Candidate Substitutions in a Minibinder for the Connector Protein AriR

The target is the two-component-system connector protein AriR from Erwiniaceae.

Target sequence: MDNGGQKIPVEIHQLIGNVAKELIRSGRSLTLDELTRALHRLSETAKDTAVRERSREIIALLLKRMH

Starting binder sequence: PLKKKLKKLLKKMKKFLKKIKKGEVSFDDLKELVDSMDDVEKEDEDDEVIDFFNDFLGEFFLVLFFGSDENRPKALTKVTKKALKKLKKFIKKA

Folding the sequences together gives this model.
Amino acid sequence: MDNGGQKIPVEIHQLIGNVAKELIRSGRSLTLDELTRALHRLSETAKDTAVRERSREIIALLLKRMH
Amino acid sequence: PLKKKLKKLLKKMKKFLKKIKKGEVSFDDLKELVDSMDDVEKEDEDDEVIDFFNDFLGEFFLVLFFGSDENRPKALTKVTKKALKKLKKFIKKA
Repeated sequence: MDNGGQKIPVEIHQLIGNVAKELIRSGRSLTLDELTRALHRLSETAKDTAVRERSREIIALLLKRMH
Repeated sequence: PLKKKLKKLLKKMKKFLKKIKKGEVSFDDLKELVDSMDDVEKEDEDDEVIDFFNDFLGEFFLVLFFGSDENRPKALTKVTKKALKKLKKFIKKA
């Protein structure tokens, strides 16, 4: 069990970065709520299965770390 | 034109780093960086550059949202310095 040594894959950083970039472009507040909502949309609507799976992993990561 | 836009991004990222050290990063600073990244992306269809920008932003925001108040400035500084080193390598290639 890796409680504090978990290394985040570069693909996860890249998806978070892309979503954050789109939020900045749209002028939306850059908050965890907005990031989570955007990732939730990707988890349901993205054509690429890998993007849907990564979005779900990131949502789980964010929810775990909110506390 | 690519090399020139990468150098412009480098200048903005250095300015951004100074603001991180002061604790003064704003949404306008982020938007300036993203606009400069967009200019680079329009000139270069290389996925490696796009992947680099997204990697930096993703790592930056994870530290921003989940870093401790005490460690956040140092961690953000480290992330941004690493990105500056990579950007200099892209400029050499261009």

The structures and the effects on binding described here are computed, not measured; they are likely but unverified.

The first candidate carried Leu62Phe, a substitution in helix 3 of the binder. Its predicted binding was weaker than that of the starting design, which therefore remained the reference. Leu62 had packed against the target's Ile16. The phenylalanine made only slight contact with Ile16, His13 and Leu61, and the hydrogen bond from the binder's Asp55 to His13 was lost as well. The larger aromatic ring was probably too bulky to settle where leucine had fitted.

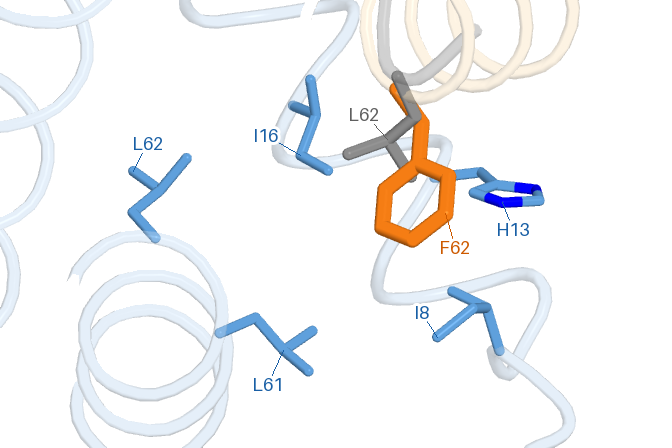
Close-up of Leu62Phe, with the old side chain in gray, the new one in orange and the target's Ile8, His13, Ile16, Leu61 and Leu62 in blue. In every panel, a dashed line is a polar contact in that particular model; the text follows the consensus of the predictions, so the two can differ.

The next candidate carried Phe66Leu, also in helix 3. The modelled interaction was essentially unchanged, and the reference kept its phenylalanine. Phe66 had packed on the target's Leu32, Leu62 and Arg65; leucine gave up Leu32 but held the other two. A smaller greasy side chain apparently still covered enough of this patch, and the neighboring Phe65 gained a contact with the target's Leu35.

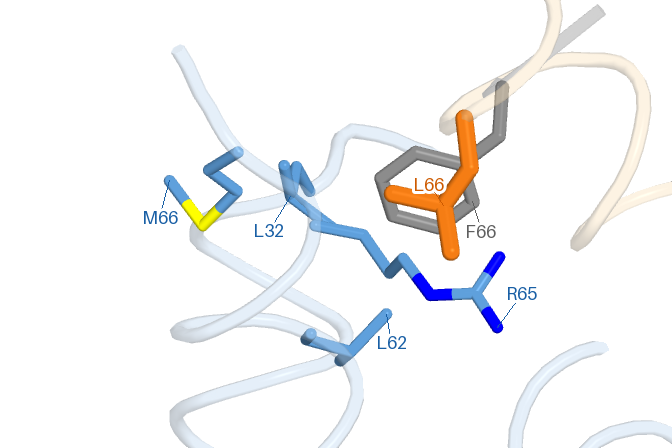
Close-up of Phe66Leu beside the target's Leu32, Leu62, Arg65 and Met66.

Leu64His, again in helix 3, was then tried on the starting design. This substitution was computed to be favorable, and it was carried into the reference. Neither leucine nor histidine had a steady contact with the target, so the interface does not explain the gain. One possibility is that a polar side chain is more at ease than a greasy one at a position that does not touch the target.

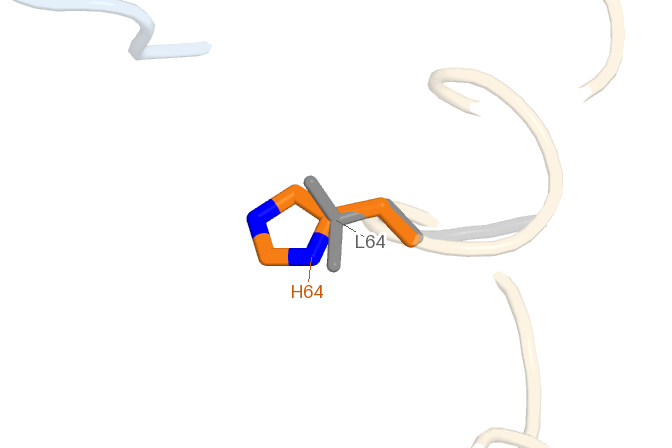
Close-up of Leu64His, where no target residue is close enough to be drawn.

Phe52Met followed, near the start of helix 3. It was predicted to boost binding, and methionine joined histidine 64 in the reference. Position 52 had no steady target contact before or after. Nearby, the binder's Phe53 now packed on the target's Lys21, while Phe65 lost its contact with the target's Leu30. These small shifts point in both directions and leave the improvement largely unexplained.

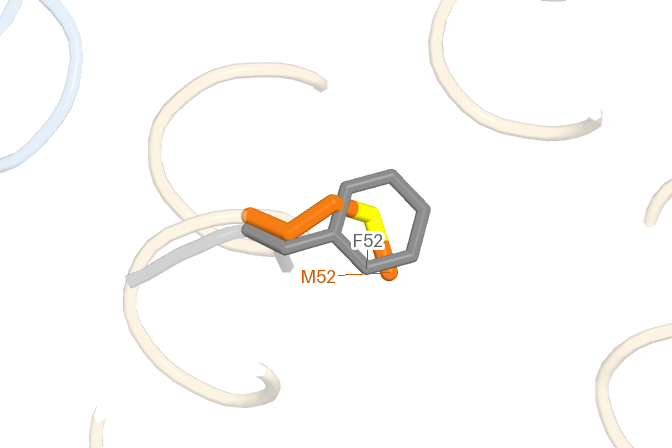
Close-up of Phe52Met, where no target residue is close enough to be drawn.

Lys93Ala lay near the end of helix 4. Predicted binding was about the same, and the reference kept its lysine. The side chain had no steady contact with the target in either form, so removing its positive charge probably mattered little to the interface.

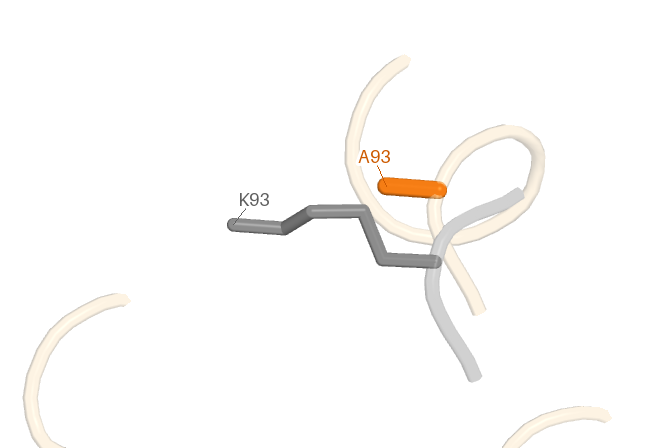
Close-up of Lys93Ala, where no target residue is close enough to be drawn.

The following candidate combined Leu30Ile in helix 2 with Asn54Phe in helix 3. Together they were predicted to diminish binding severely, and neither was kept. The binder's Leu30 had only grazed the target's Ile24 and Leu30, and isoleucine still grazed Ile24. Asn54 had packed on Gln14, Gly17 and Asn18 and formed a hydrogen bond with Lys21. Phenylalanine still packed on Gln14, Asn18 and Lys21 but could not make that hydrogen bond. Contacts from the binder's Phe27, Phe53 and Leu57 were also lost. An aromatic ring seems a poor match for this polar patch, although the two substitutions were not separated.

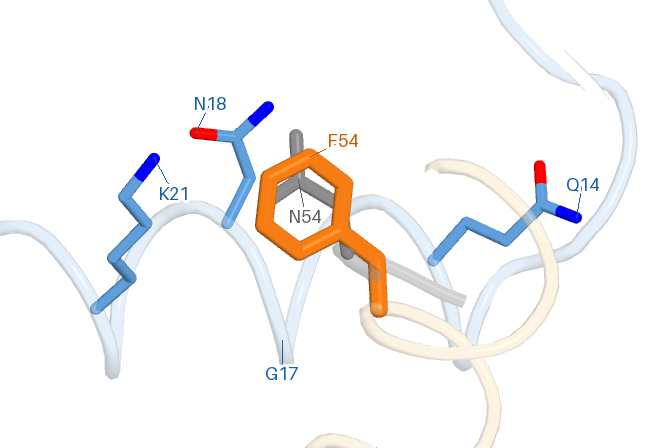
Close-up of Asn54Phe beside the target's Gln14, Gly17, Asn18 and Lys21.

Asp28Ala in helix 2 was paired with Glu59Gln in helix 3. The pair was computed to be favorable, and both changes entered the reference. Position 28 had no steady target contact, while residue 59 packed on the target's His13 as either glutamate or glutamine. Each substitution removed a negative charge, but the contacts do not show why that should help, or which of the two mattered.

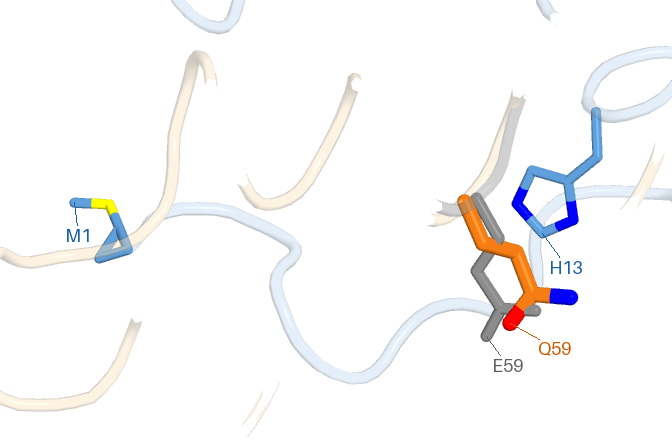
Close-up of Glu59Gln beside the target's Met1 and His13.

Asp55Glu + Phe66Ala, both in helix 3, came next. The modelled interaction became far weaker, and the reference was left as it was. Asp55 had packed on the target's Val10 and hydrogen-bonded to His13; glutamate kept only the packing. At position 66, alanine retained Arg65 but lost Leu32 and Leu62. Alanine was probably too small to fill the space left by the ring, though this candidate alone could not divide the loss between the two changes.

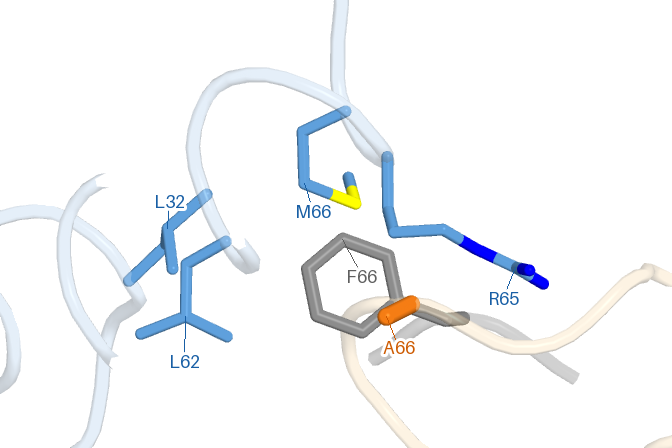
Close-up of Phe66Ala beside the target's Leu32, Leu62, Arg65 and Met66.

Asn54Asp tested a different side chain at position 54. Predicted binding was about the same, so asparagine stayed in the reference. Aspartate packed on the same Gln14, Gly17 and Asn18, exchanged the hydrogen bond to Lys21 for a salt bridge, and added a hydrogen bond to Asn18. A small polar or acidic group appears able to satisfy this lysine either way.

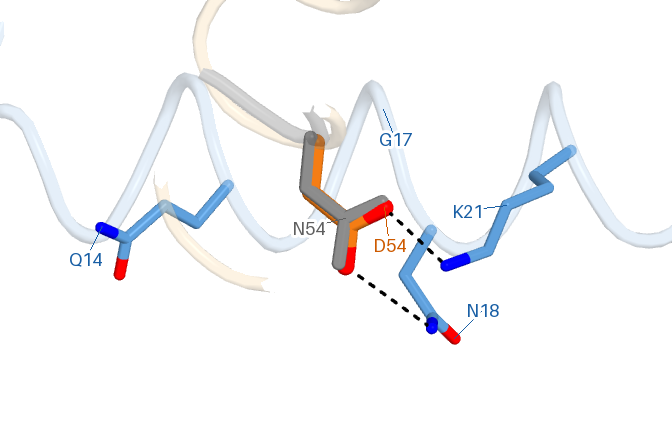
Close-up of Asn54Asp beside the target's Gln14, Gly17, Asn18 and Lys21.

Four substitutions were then combined: Glu41Asp in helix 2, with Asp51Pro, Leu57Ile and Phe65Leu in helix 3. The combination was computed to be unfavorable, and none was carried forward. Glu41 had formed salt bridges with the target's Lys21 and Arg25, and the aspartate had no steady contact at all, perhaps because its side chain is shorter. Proline 51 barely met Gln14, and isoleucine 57 kept Gly17 but not Lys21. Leucine 65 still packed on Thr31 and Leu32. The lost salt bridges are a plausible cause, but the four changes were not tested apart.

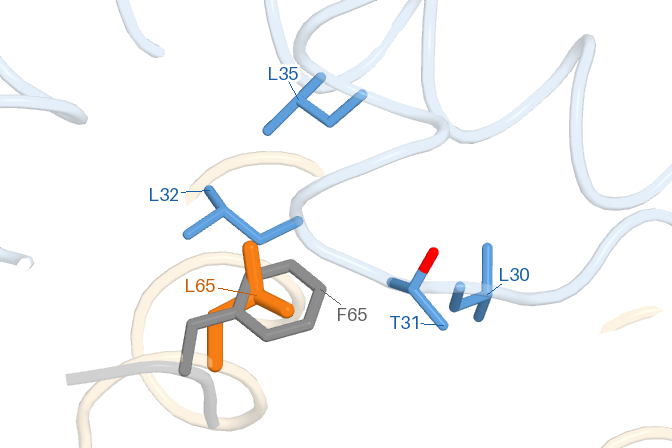
Close-up of Phe65Leu beside the target's Leu30, Thr31, Leu32 and Leu35.

Phe66Ala was next tried alone. Predicted binding was weaker, and phenylalanine remained. As in the earlier pair, alanine kept Arg65 but lost the target's Leu32 and Leu62. The substitution is thus unfavorable by itself in the model, most likely because so much hydrophobic surface is removed.

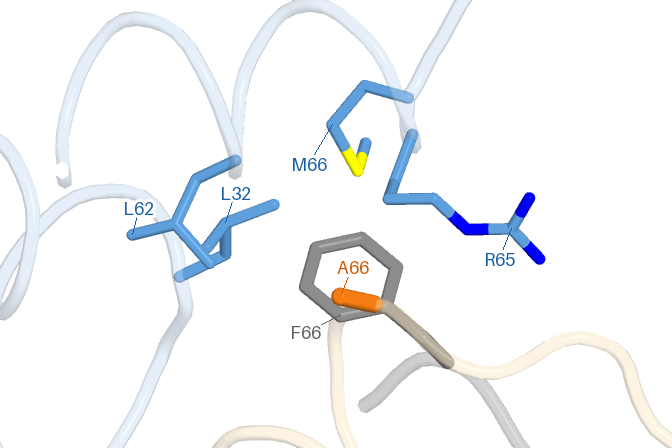
Close-up of Phe66Ala, tested alone, beside the target's Leu32, Leu62, Arg65 and Met66.

Another candidate joined Phe27Met in helix 2 to Asn54Asp, Asp55Glu and Phe65Leu in helix 3. The modelled interaction barely changed overall, and the reference was retained. Methionine 27 kept the target's Ile24 and exchanged Gly27 for Leu30. Aspartate 54 formed a salt bridge with Lys21, glutamate 55 kept Val10 without the hydrogen bond to His13, and leucine 65 held Thr31 and Leu32. Each replacement broadly preserved the character of the original side chain, which may be why the group was tolerated.

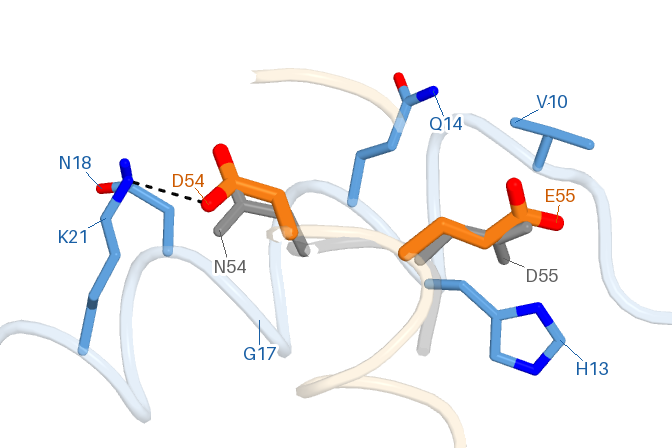
Close-up of Asn54Asp and Asp55Glu beside the target's Val10, His13, Gln14, Gly17, Asn18 and Lys21.

Phe66Met returned to position 66. It was predicted to diminish binding, and phenylalanine stayed. Methionine packed on Arg65 alone, losing Leu32 and Leu62, just as alanine had. Leucine, which had held its ground here earlier, kept Leu62, so contact with that residue may be what counts.

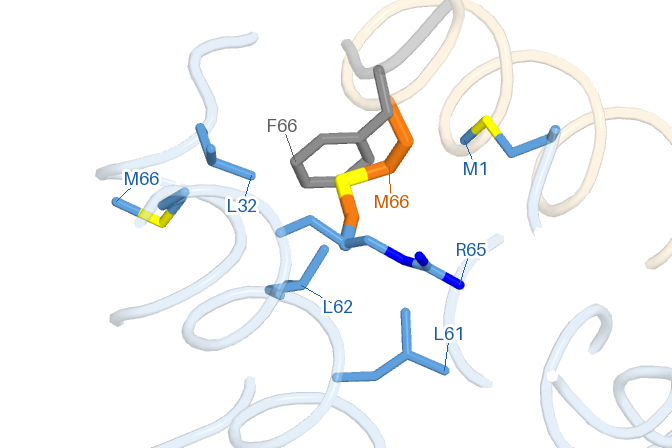
Close-up of Phe66Met beside the target's Met1, Leu32, Leu61, Leu62, Arg65 and Met66.

Ser36Lys in helix 2 and Glu45Asp in a loop were combined with Asp55Glu + Leu57Met in helix 3. Predicted binding was about the same, and none of the four was adopted. Positions 36 and 45 had no steady target contact. Glutamate 55 again kept Val10 but not the hydrogen bond to His13, while methionine 57 held Gly17 and replaced Lys21 with Ala20. The binder's Phe61 also shifted, gaining Ile16, Leu32 and Leu35 but losing Ala20. Gains and losses may simply have offset one another.

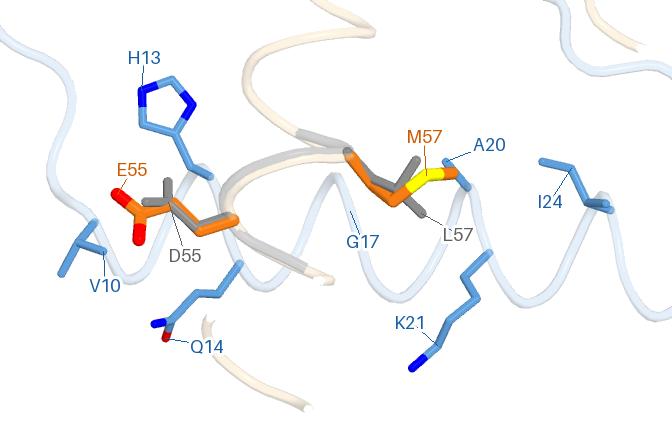
Close-up of Leu57Met and Asp55Glu beside the target's Val10, His13, Gln14, Gly17, Ala20, Lys21 and Ile24.

Phe27Tyr in helix 2 and Asp46Asn in a loop were joined with the same Asp55Glu + Leu57Met. Predicted binding was stronger, and all four changes entered the reference. Tyrosine kept Ile24, exchanged Gly27 for the target's Leu30, and formed a side-chain hydrogen bond to the backbone of Arg28. Position 46 touched nothing steadily. Glutamate 55 kept Val10, methionine 57 kept Gly17, and Phe61 again gained Ile16, Leu32 and Leu35. The new hydrogen bond is an attractive explanation, but the combination does not prove it.

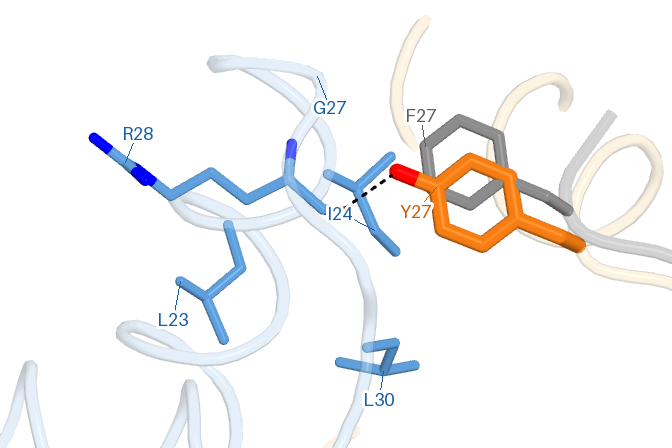
Close-up of Phe27Tyr beside the target's Leu23, Ile24, Gly27, Arg28 and Leu30.

Tyr27Met then tested that position alone. The modelled interaction was about as strong as before, and tyrosine was retained. Methionine lost the hydrogen bond and the contact with Ile24 but still packed on Leu30, while the binder's own Leu30 picked up Ile24. The tyrosine hydrogen bond therefore does not seem essential, and the preceding gain remains only partly explained.

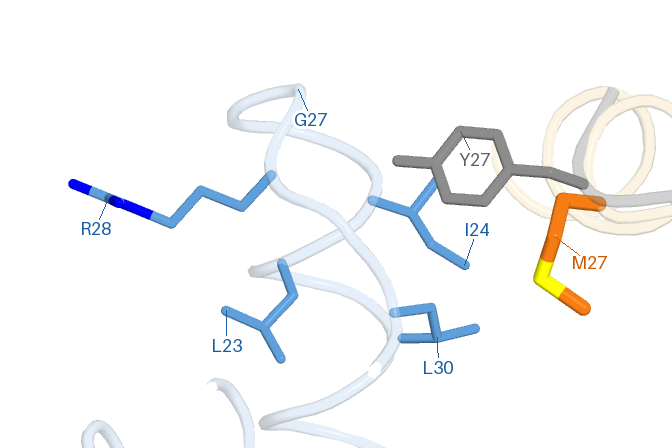
Close-up of Tyr27Met beside the target's Leu23, Ile24, Gly27, Arg28 and Leu30.

The best design overall was thus the one with Phe27Tyr, Asp28Ala, Asp46Asn, Phe52Met, Asp55Glu, Leu57Met, Glu59Gln and Leu64His. Its predicted binding is far stronger than that of the starting design.

Final binder sequence: PLKKKLKKLLKKMKKFLKKIKKGEVSYADLKELVDSMDDVEKEDENDEVIDMFNEFMGQFFLVHFFGSDENRPKALTKVTKKALKKLKKFIKKA

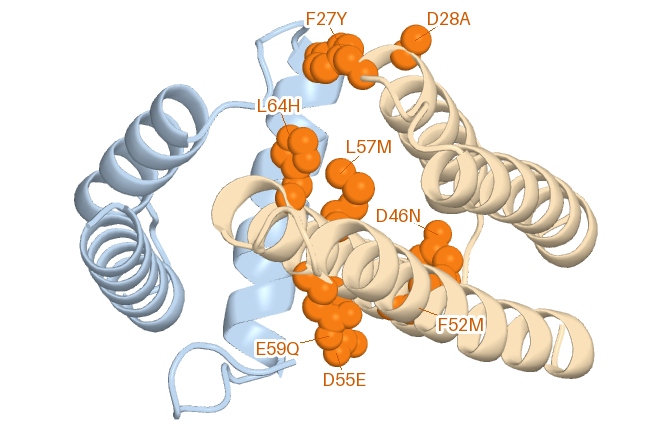
The whole final complex, with the target in pale blue, the binder in pale orange and the side chains that differ from the start as orange spheres.

For this target, the predictions favor a binder that presents two helices, 2 and 3, with greasy side chains set among a few well-placed polar and acidic ones. Position 66 needs a large hydrophobic residue that reaches the target's Leu62: phenylalanine or leucine served, whereas alanine and methionine did not. Position 62 favors leucine over phenylalanine against Ile16. Position 27 accepts phenylalanine, tyrosine or methionine beside Ile24 and Leu30. Position 54 suits asparagine or aspartate near Lys21; phenylalanine is best avoided, although it was tested only alongside another change. Glutamate at 41 can pair with Lys21 and Arg25, and shortening it looks risky, with the same reservation. Position 55 tolerates glutamate in place of aspartate in some combinations, and position 57 tolerates methionine in the same way. Away from the contacts, replacing the greasy residues at 52 and 64 with methionine and histidine was predicted to help, for reasons the interface does not reveal.